The target was a single-stranded DNA-binding protein from Streptomycetaceae. The site lay on a set of strands and their adjoining loops, mixing charged side chains with a few nonpolar ones.

Target sequence: MAVNGTQVTVIGNVATEVTYALTPGGVPVANFRLASTERRFDRAREVWVDGETQWLTVTAWRSLAGHLIDSLAKGDPVVVSGRLRVREWAEGEVKRSRVEIDARSVGHDLSRGTSRFSWAAGGRGGVPEEAGGGAGVAFGEAVPGWIVDALRGRRAAAGGDGPAAEGESGGDT

Starting nanobody (VHH): QLQLVESGGGLVQAGGSMRLSCAASRNIEDYEMGWHRQAPGKQRELVAKILFGGPTYADSVKGRFTISRDNTKNTVYLQMNSLKVEDTAVYYCAAVDPETEPKYWGQGTQVTVSS

Computed backbone of the complex, before any changes:
């Protein structure tokens, strides 16, 4: 991930359907338009005022792209964090530009409503270990005994020091 | 090519009510629709707009004005209650296509609030 460029956080609403595609190289990408109305403080009148809508294109790649298409609908209030880009092109003699965000993170804006979260299924694994995410932590769903035994074996050395936790936390999926 | 026609303006006494209408030449379901106004010698300012997620209002009209739309009639409304002299302006209907961002304007309708 490139570290140069401007990092921004933008709050707004999903203004279009989320589109999803694969690049020629097979990389998932999703796009949607974000409508953001910034409130600004008018010092002369000592009140907050709404400005015009700022329209931005949000682009997400790889697993985030899939999560967006599964999670967002038009109108949803969202918070988007990522890298700001300005794309320019020409239409005849007219130069055009668009503000875009390469999203690092997108979430529902819970100041505006509720959302129901689901863990990713680990979608690339041949064995869906989303049940493994249920390895007896936080949610109480029954975990198959062979999974419990495998996890217990990796922790047996000292009540769960290093190795077993590493295996689970290794940023896998 | 989207055309917007405002109606409903005129003269009203302070404290009165008035309803503006904006008829669109085609379906407006996916557009951001809004009302702006411009008083003499001032810049055009947003009054209200509506998109998915509901309406937004300028603070100066909050509680007094209501924007709504009827997508089956391709029409947007602005109900203006408790009118004040400072509400006197030309009111413009506007539409923005979120995909391409062209902004379409009506020709405006005069609202005059007498004291």
């Amino acid at each position: 991930m490139a570290v140069n460029g401007t990092q921004v956080t933008v709050i707004g609403n999903v203004a279009t359907e989320v589109t999803y595609a694969l690049t020629p190289g097979g990389v998932p990408v999703a796009n949607f338009r974000l409508a953001s109305t910034e409130r600004r403080f008018d010092r002369a009148r000592e009140v907050w005022v709404d400005g015009e809508t700022q329209w931005l294109t949000v682009t997400a790649w790889r697993s985030l792209a899939g999560h967006l298409i599964d999670s967002l609908a038009k109108g949803d209030p969202v918070v988007v964090s990522g890298r700001l880009r300005v794309r320019e092109w020409a239409e005849g003699e007219v130069k055009r530009s668009r503000v875009e965000i390469d999203a690092r993170s997108v979430g529902h804006d819970l100041s505006r409503g509720t959302s129901r979260f689901s863990w990713a299924a680990g979608g690339r694994g041949g064995v869906p270990e989303e049940a493994g995410g249920g390895a007896g932590v936080a949610f109480g769903e029954a975990v198959p005994g062979w999974i419990v035994d495998a996890l217990r074996g990796r922790r047996a050395a000292a009540g769960g020091d290093g190795p077993a936790a590493e295996g689970e936390s290794g940023g896998d999926t | 090519q989207l055309q917007l026609v405002e109606s409903g303006g005129g003269l009203v006494q302070a404290g009165g009510s008035m309803r503006l209408s904006c008829a669109a030449s085609r379906n407006i379901e996916d557009y951001e629709m809004g009302w702006h106004r411009q008083a003499p010698g001032k810049q055009r300012e947003l009054v209200a707009k509506i998109l998915f997620g509901g309406p937004t209002y300028a603070d100066s009209v909050k509680g007094r004005f209501t924007i709504s739309r009827d997508n089956t009639k391709n029409t947007v409304y602005l109900q203006m209650n408790s009118l004040k002299v400072e509400d006197t302006a030309v009111y413009y209907c506007a539409a923005v296509d979120p995909e391409t961002e062209p902004k379409y304007w009506g020709q405006g309708t005069q609202v005059t609030v007498s004291s």

Numbering ran sequentially along each chain, with no antibody scheme. All structures were predicted, and all outcomes were computed from their interfaces rather than measured. Every replacement was in the binder, and each variant was compared with the running best, initially the starting nanobody.

The first variant made two CDR3 replacements, V to Y at position 96 and K to V at position 103. The starting nanobody had no reliable placement on the target, so neither old residue had assignable contacts. Predicted affinity decreased. The variant's placement was also uncertain, leaving the effects of the added ring and the lost charge unresolved.

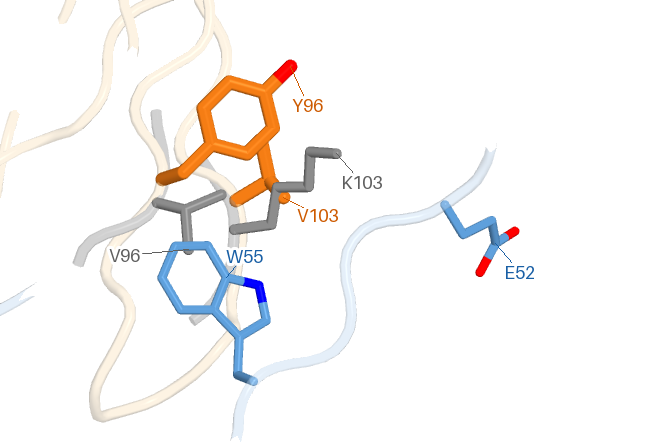
V to Y at position 96 and K to V at position 103, with old side chains gray, new ones orange, and target E52 and W55 blue. Here and below, any dashes link polar atoms that lie close in one sampled model; only those that persist from model to model count as bonds in the text.

Next came D to G at position 30 in CDR1 and E to R at position 101 in CDR3, replacing two acidic residues with unknown partners. The pair scored below the running best. It made the binder more positive, but no dependable contacts linked that to the result.

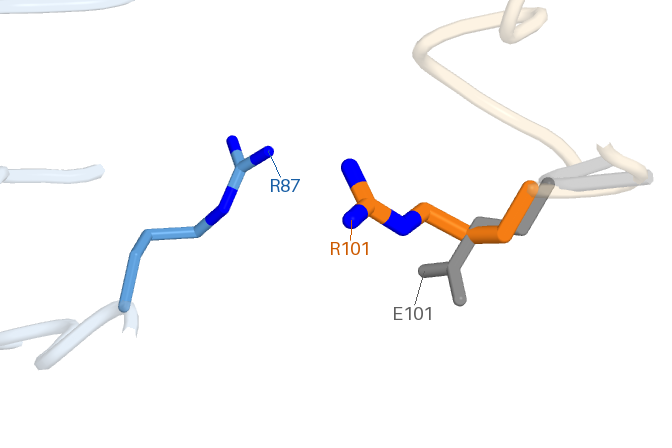
E to R at position 101 with target R87, the old binder overlaid on the new pose.

G to R at position 53 in CDR2 was combined with E to W at position 99 in CDR3, again without known contacts. By the model, this variant was less likely to bind. Both positions had gained bulk, but the pose stayed uncertain and neither could be singled out.

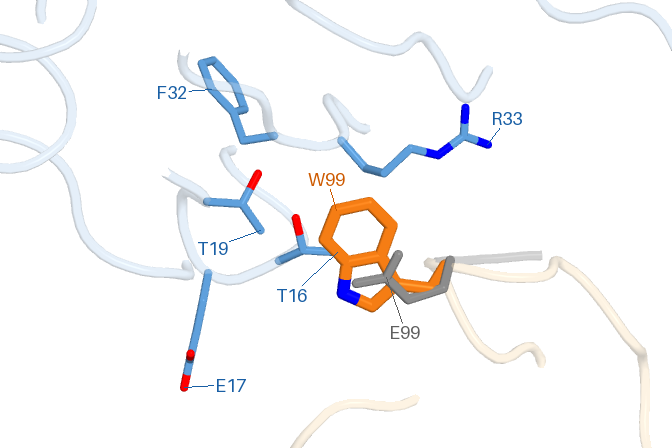
E to W at position 99, with target T16, E17, T19, F32 and R33.

L to T at position 51 changed a single CDR2 residue whose partners were undefined. The replacement was predicted to destabilize the complex. Although no trustworthy contacts emerged, threonine is shorter and more polar than leucine, so lost nonpolar surface may have mattered.

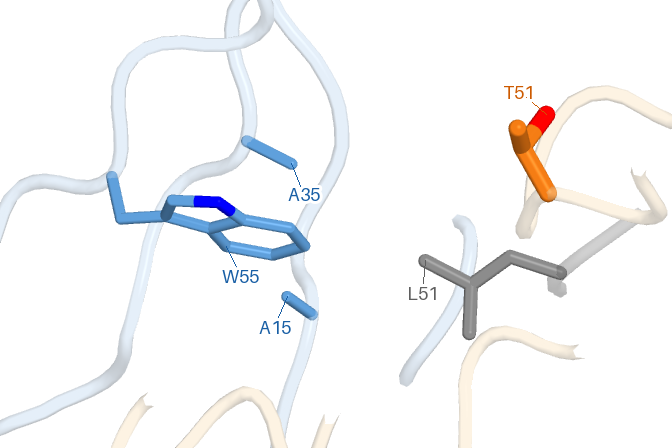
L to T at position 51, with target A15, A35 and W55.

Another variant paired L to V at position 51 with P to Q at position 98 in CDR3, where the old contacts were equally unknown. Predicted affinity fell, and the binder remained without a reliable pose. Valine is nonpolar but short, so both results at position 51 fitted a need for leucine's reach, though losing the rigid proline could also have been responsible here.

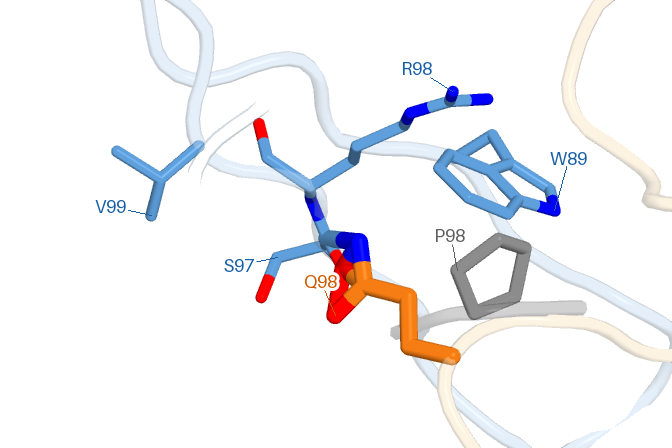
P to Q at position 98 with target W89, S97, R98 and V99, the old binder overlaid on the new pose.

D to R at position 30 reversed the charge of a CDR1 residue with no established partner. It scored below the running best. A long, positive side chain may have been unwelcome there, but the placement was too doubtful to show why.

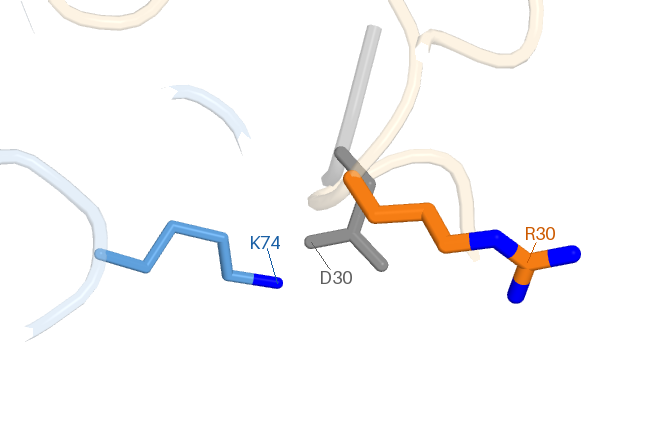
D to R at position 30, with target K74.

In CDR3, P to Y at position 98 was tried with K to R at position 103, neither having defined contacts beforehand. The model made binding less likely and offered no firm pose. Arginine preserved the charge, making tyrosine the bigger chemical change, but their effects were not separated.

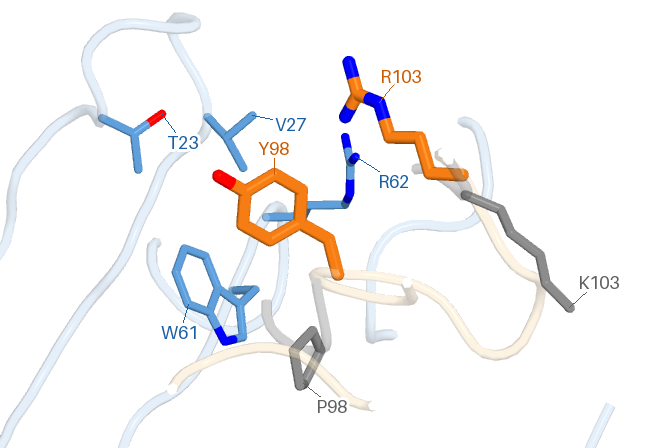
P to Y at position 98 and K to R at position 103 with target T23, V27, W61 and R62, the old binder overlaid on the new pose.

The same loop, its contacts still unknown, received P to L at position 98 and T to S at position 100. These were predicted to destabilize the complex, with no dependable contacts to explain it. Every variant lacking binder P98 had fared worse, hinting that its ring shaped the loop, although each carried a second replacement.

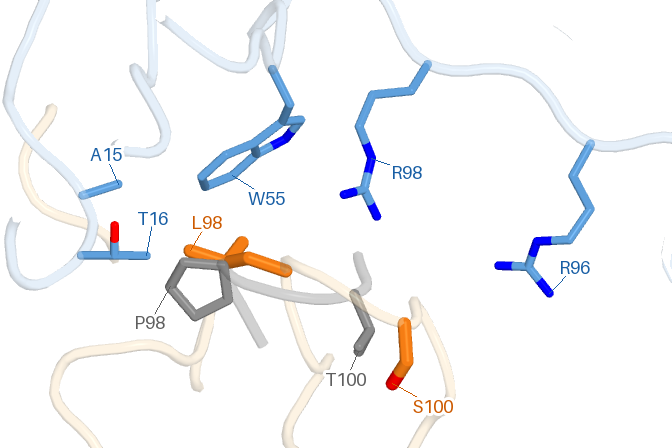
P to L at position 98 and T to S at position 100, with target A15, T16, W55, R96 and R98.

Still on the starting sequence, F to G at position 52 in CDR2 was paired with P to D at position 102 in CDR3. Neither old residue had assignable partners. Predicted affinity increased greatly, and this variant became the running best. The binder now had a credible pose, yet its G52 only grazed target K74 and its D102 made no consistent contact. Removing the phenyl ring may have let CDR2 approach, or removing the proline may have let CDR3 settle, but neither replacement was isolated.

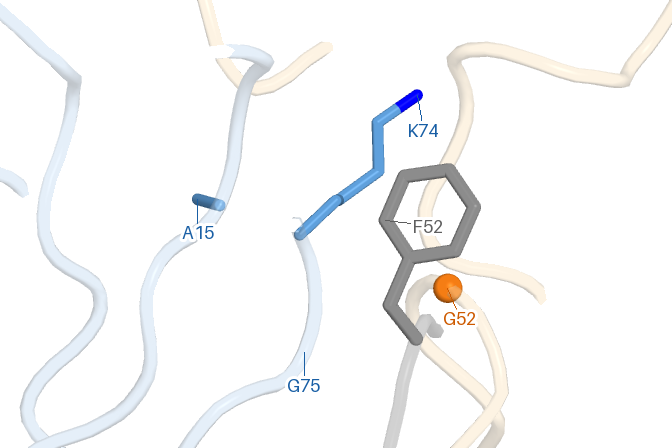
F to G at position 52, with target A15, K74 and G75.

On that background came P to W at position 98 and E to Y at position 99. Binder P98 had rested against target A15, T16 and W55, with a backbone hydrogen bond to target R33. Binder E99 had lain against target T16, with a backbone hydrogen bond to target R98. The variant scored far below the running best. It could no longer be placed reliably, suggesting that this closely fitted stretch had no room for two large aromatic side chains.

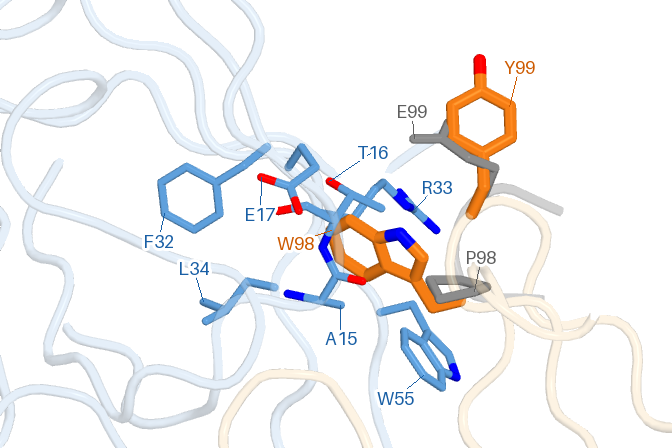
P to W at position 98 and E to Y at position 99, overlaid on the earlier design's pose, with target residues including A15, T16, R33 and W55.

The next variant carried E to M at position 32 in CDR1 and G to R at position 53. Binder E32 had leaned on target W55, while binder G53 had just brushed target K74. The pair was predicted to stabilize the complex and was carried forward. Binder M32 kept the packing on target W55, binder R53 formed a salt bridge with target D76, and binder E29 gained a backbone hydrogen bond to target K74. Methionine plausibly suited the aromatic surface better than a carboxylate, and arginine supplied a complementary charge, so either could have helped. The same arginine had appeared in an earlier, lower-scoring variant, so the background or companion replacement probably mattered.

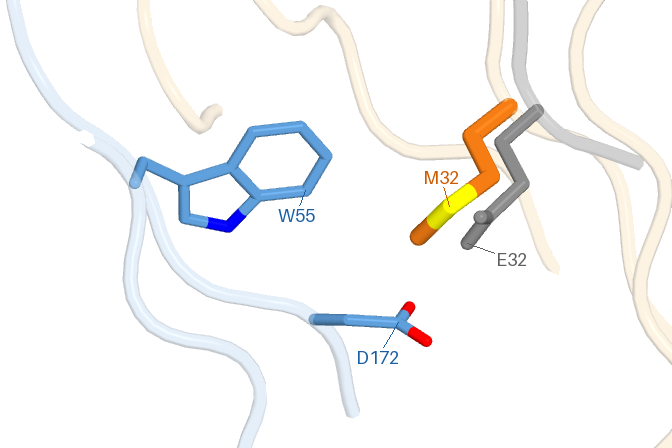
E to M at position 32, with target W55 and D172.

P to I at position 55 altered a CDR2 residue that had no lasting contact with the target. Predicted affinity increased, giving a new running best. Isoleucine made no lasting contact either, but the pose shifted and the backbone of binder R53 gained a hydrogen bond to the backbone of target K74. The benefit was probably indirect, with the loop freed from proline's constraint.

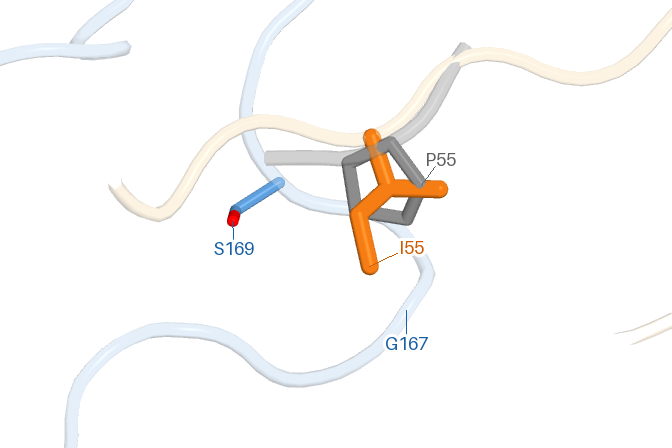
P to I at position 55, with target G167 and S169.

G to L at position 52 was then combined with E to D at position 99. Binder G52 had lightly touched target K74 and G75, and binder E99 had kept its contacts with target T16 and R98. By the model, the variant was far less likely to bind. Binder L52 packed against target K74, while binder D99 retained the backbone hydrogen bond to target R98 but lost the packing on target T16. The hydrogen bonds from binder E29 and R53 to target K74 disappeared, as did a salt bridge between binder K49 and target D50. Bulk at position 52 may have wedged the loops away, consistent with the earlier phenylalanine, though the shorter acid could have contributed.

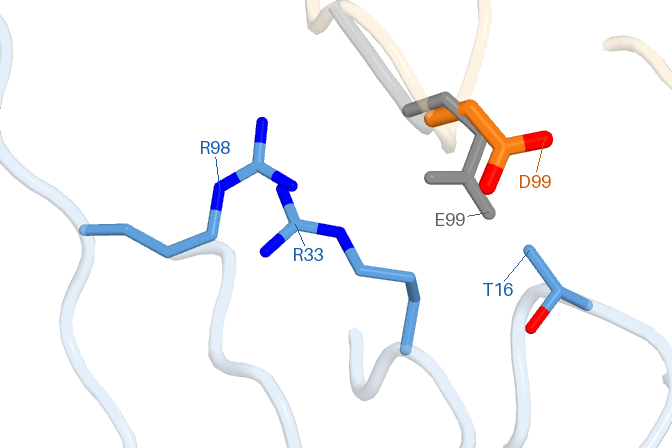
E to D at position 99, with target T16, R33 and R98.

A further variant joined D to I at position 30 with I to L at position 55. Binder D30 had formed a salt bridge with target K74, whereas binder I55 had no regular partner. Predicted affinity was essentially unchanged, and the running best stood. Binder I30 only skimmed target K74, and binder L55 found no regular partner. The salt bridge therefore seemed dispensable, and the earlier cost of arginine at position 30 may have come from its positive charge near that lysine.

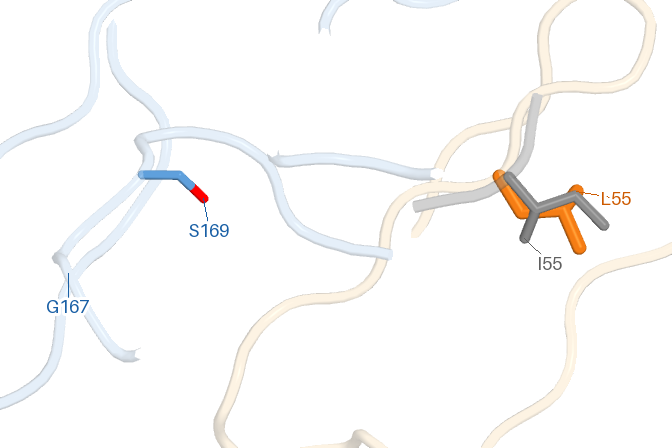
I to L at position 55, with target G167 and S169.

G to N at position 54 was tested alongside I to T at position 55. Binder G54 had made glancing contact with target K74 and G75, and binder I55 no consistent contact. The variant scored about level with the running best and was not kept. Binder N54 packed against target G75 and hydrogen-bonded to target R112, binder T55 stayed unengaged, and binder R53 lost its backbone bond to target K74. Gains and losses may have cancelled. The apparent tolerance of leucine and threonine at position 55 suggested that removing proline had mattered more than adding isoleucine.

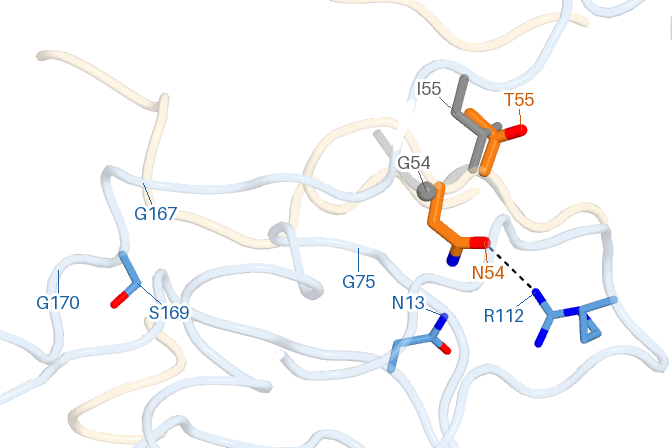
G to N at position 54 and I to T at position 55, with target N13, G75, R112, G167, S169 and G170.

E to D at position 101 shortened a CDR3 side chain that had formed a salt bridge with target R33 and packed against target W55. Predicted affinity decreased sharply. Aspartate kept both interactions, so the contacts did not explain the drop. Holding them with one less methylene may have strained the loop.

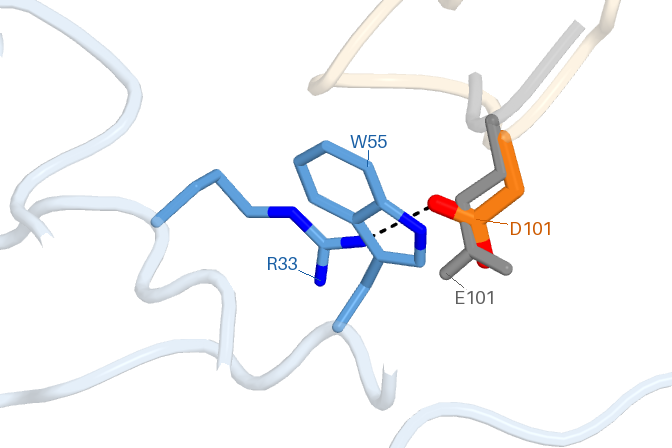
E to D at position 101, with target R33 and W55.

The overall best design scored far above the start and had a confidently predicted interface. It carried E to M at position 32, F to G at position 52, G to R at position 53, P to I at position 55 and P to D at position 102.

Final sequence: QLQLVESGGGLVQAGGSMRLSCAASRNIEDYMMGWHRQAPGKQRELVAKILGRGITYADSVKGRFTISRDNTKNTVYLQMNSLKVEDTAVYYCAAVDPETEDKYWGQGTQVTVSS

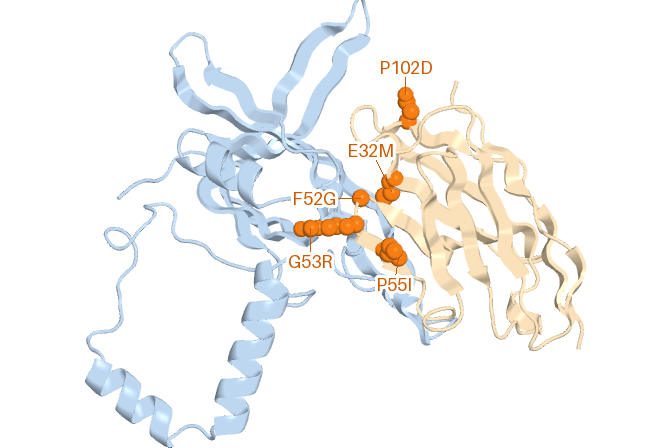
The whole final complex, with the target pale blue, the binder pale orange and side chains that differ from the start as orange spheres.

The predictions favored a binder that covered target W55 with M32, V96, P98 and E101. In CDR3, they favored proline at position 98 against target A15 and T16, glutamate at position 99 beside target T16 and, most clearly, the full length of glutamate at position 101 opposite target R33. In CDR2, they favored leucine at position 51 against target A15 and K74, glycine at position 52, arginine at position 53 opposite target D76, and relief from proline at position 55. Several of these preferences rested on paired replacements. Binder E45, K49 and D59 formed salt bridges with target R45, D50 and R39, respectively, but were never varied. By the model, the things to avoid were bulk at position 52, aromatic side chains at positions 98 and 99, shorter side chains at positions 51 and 101, and arginine at position 30.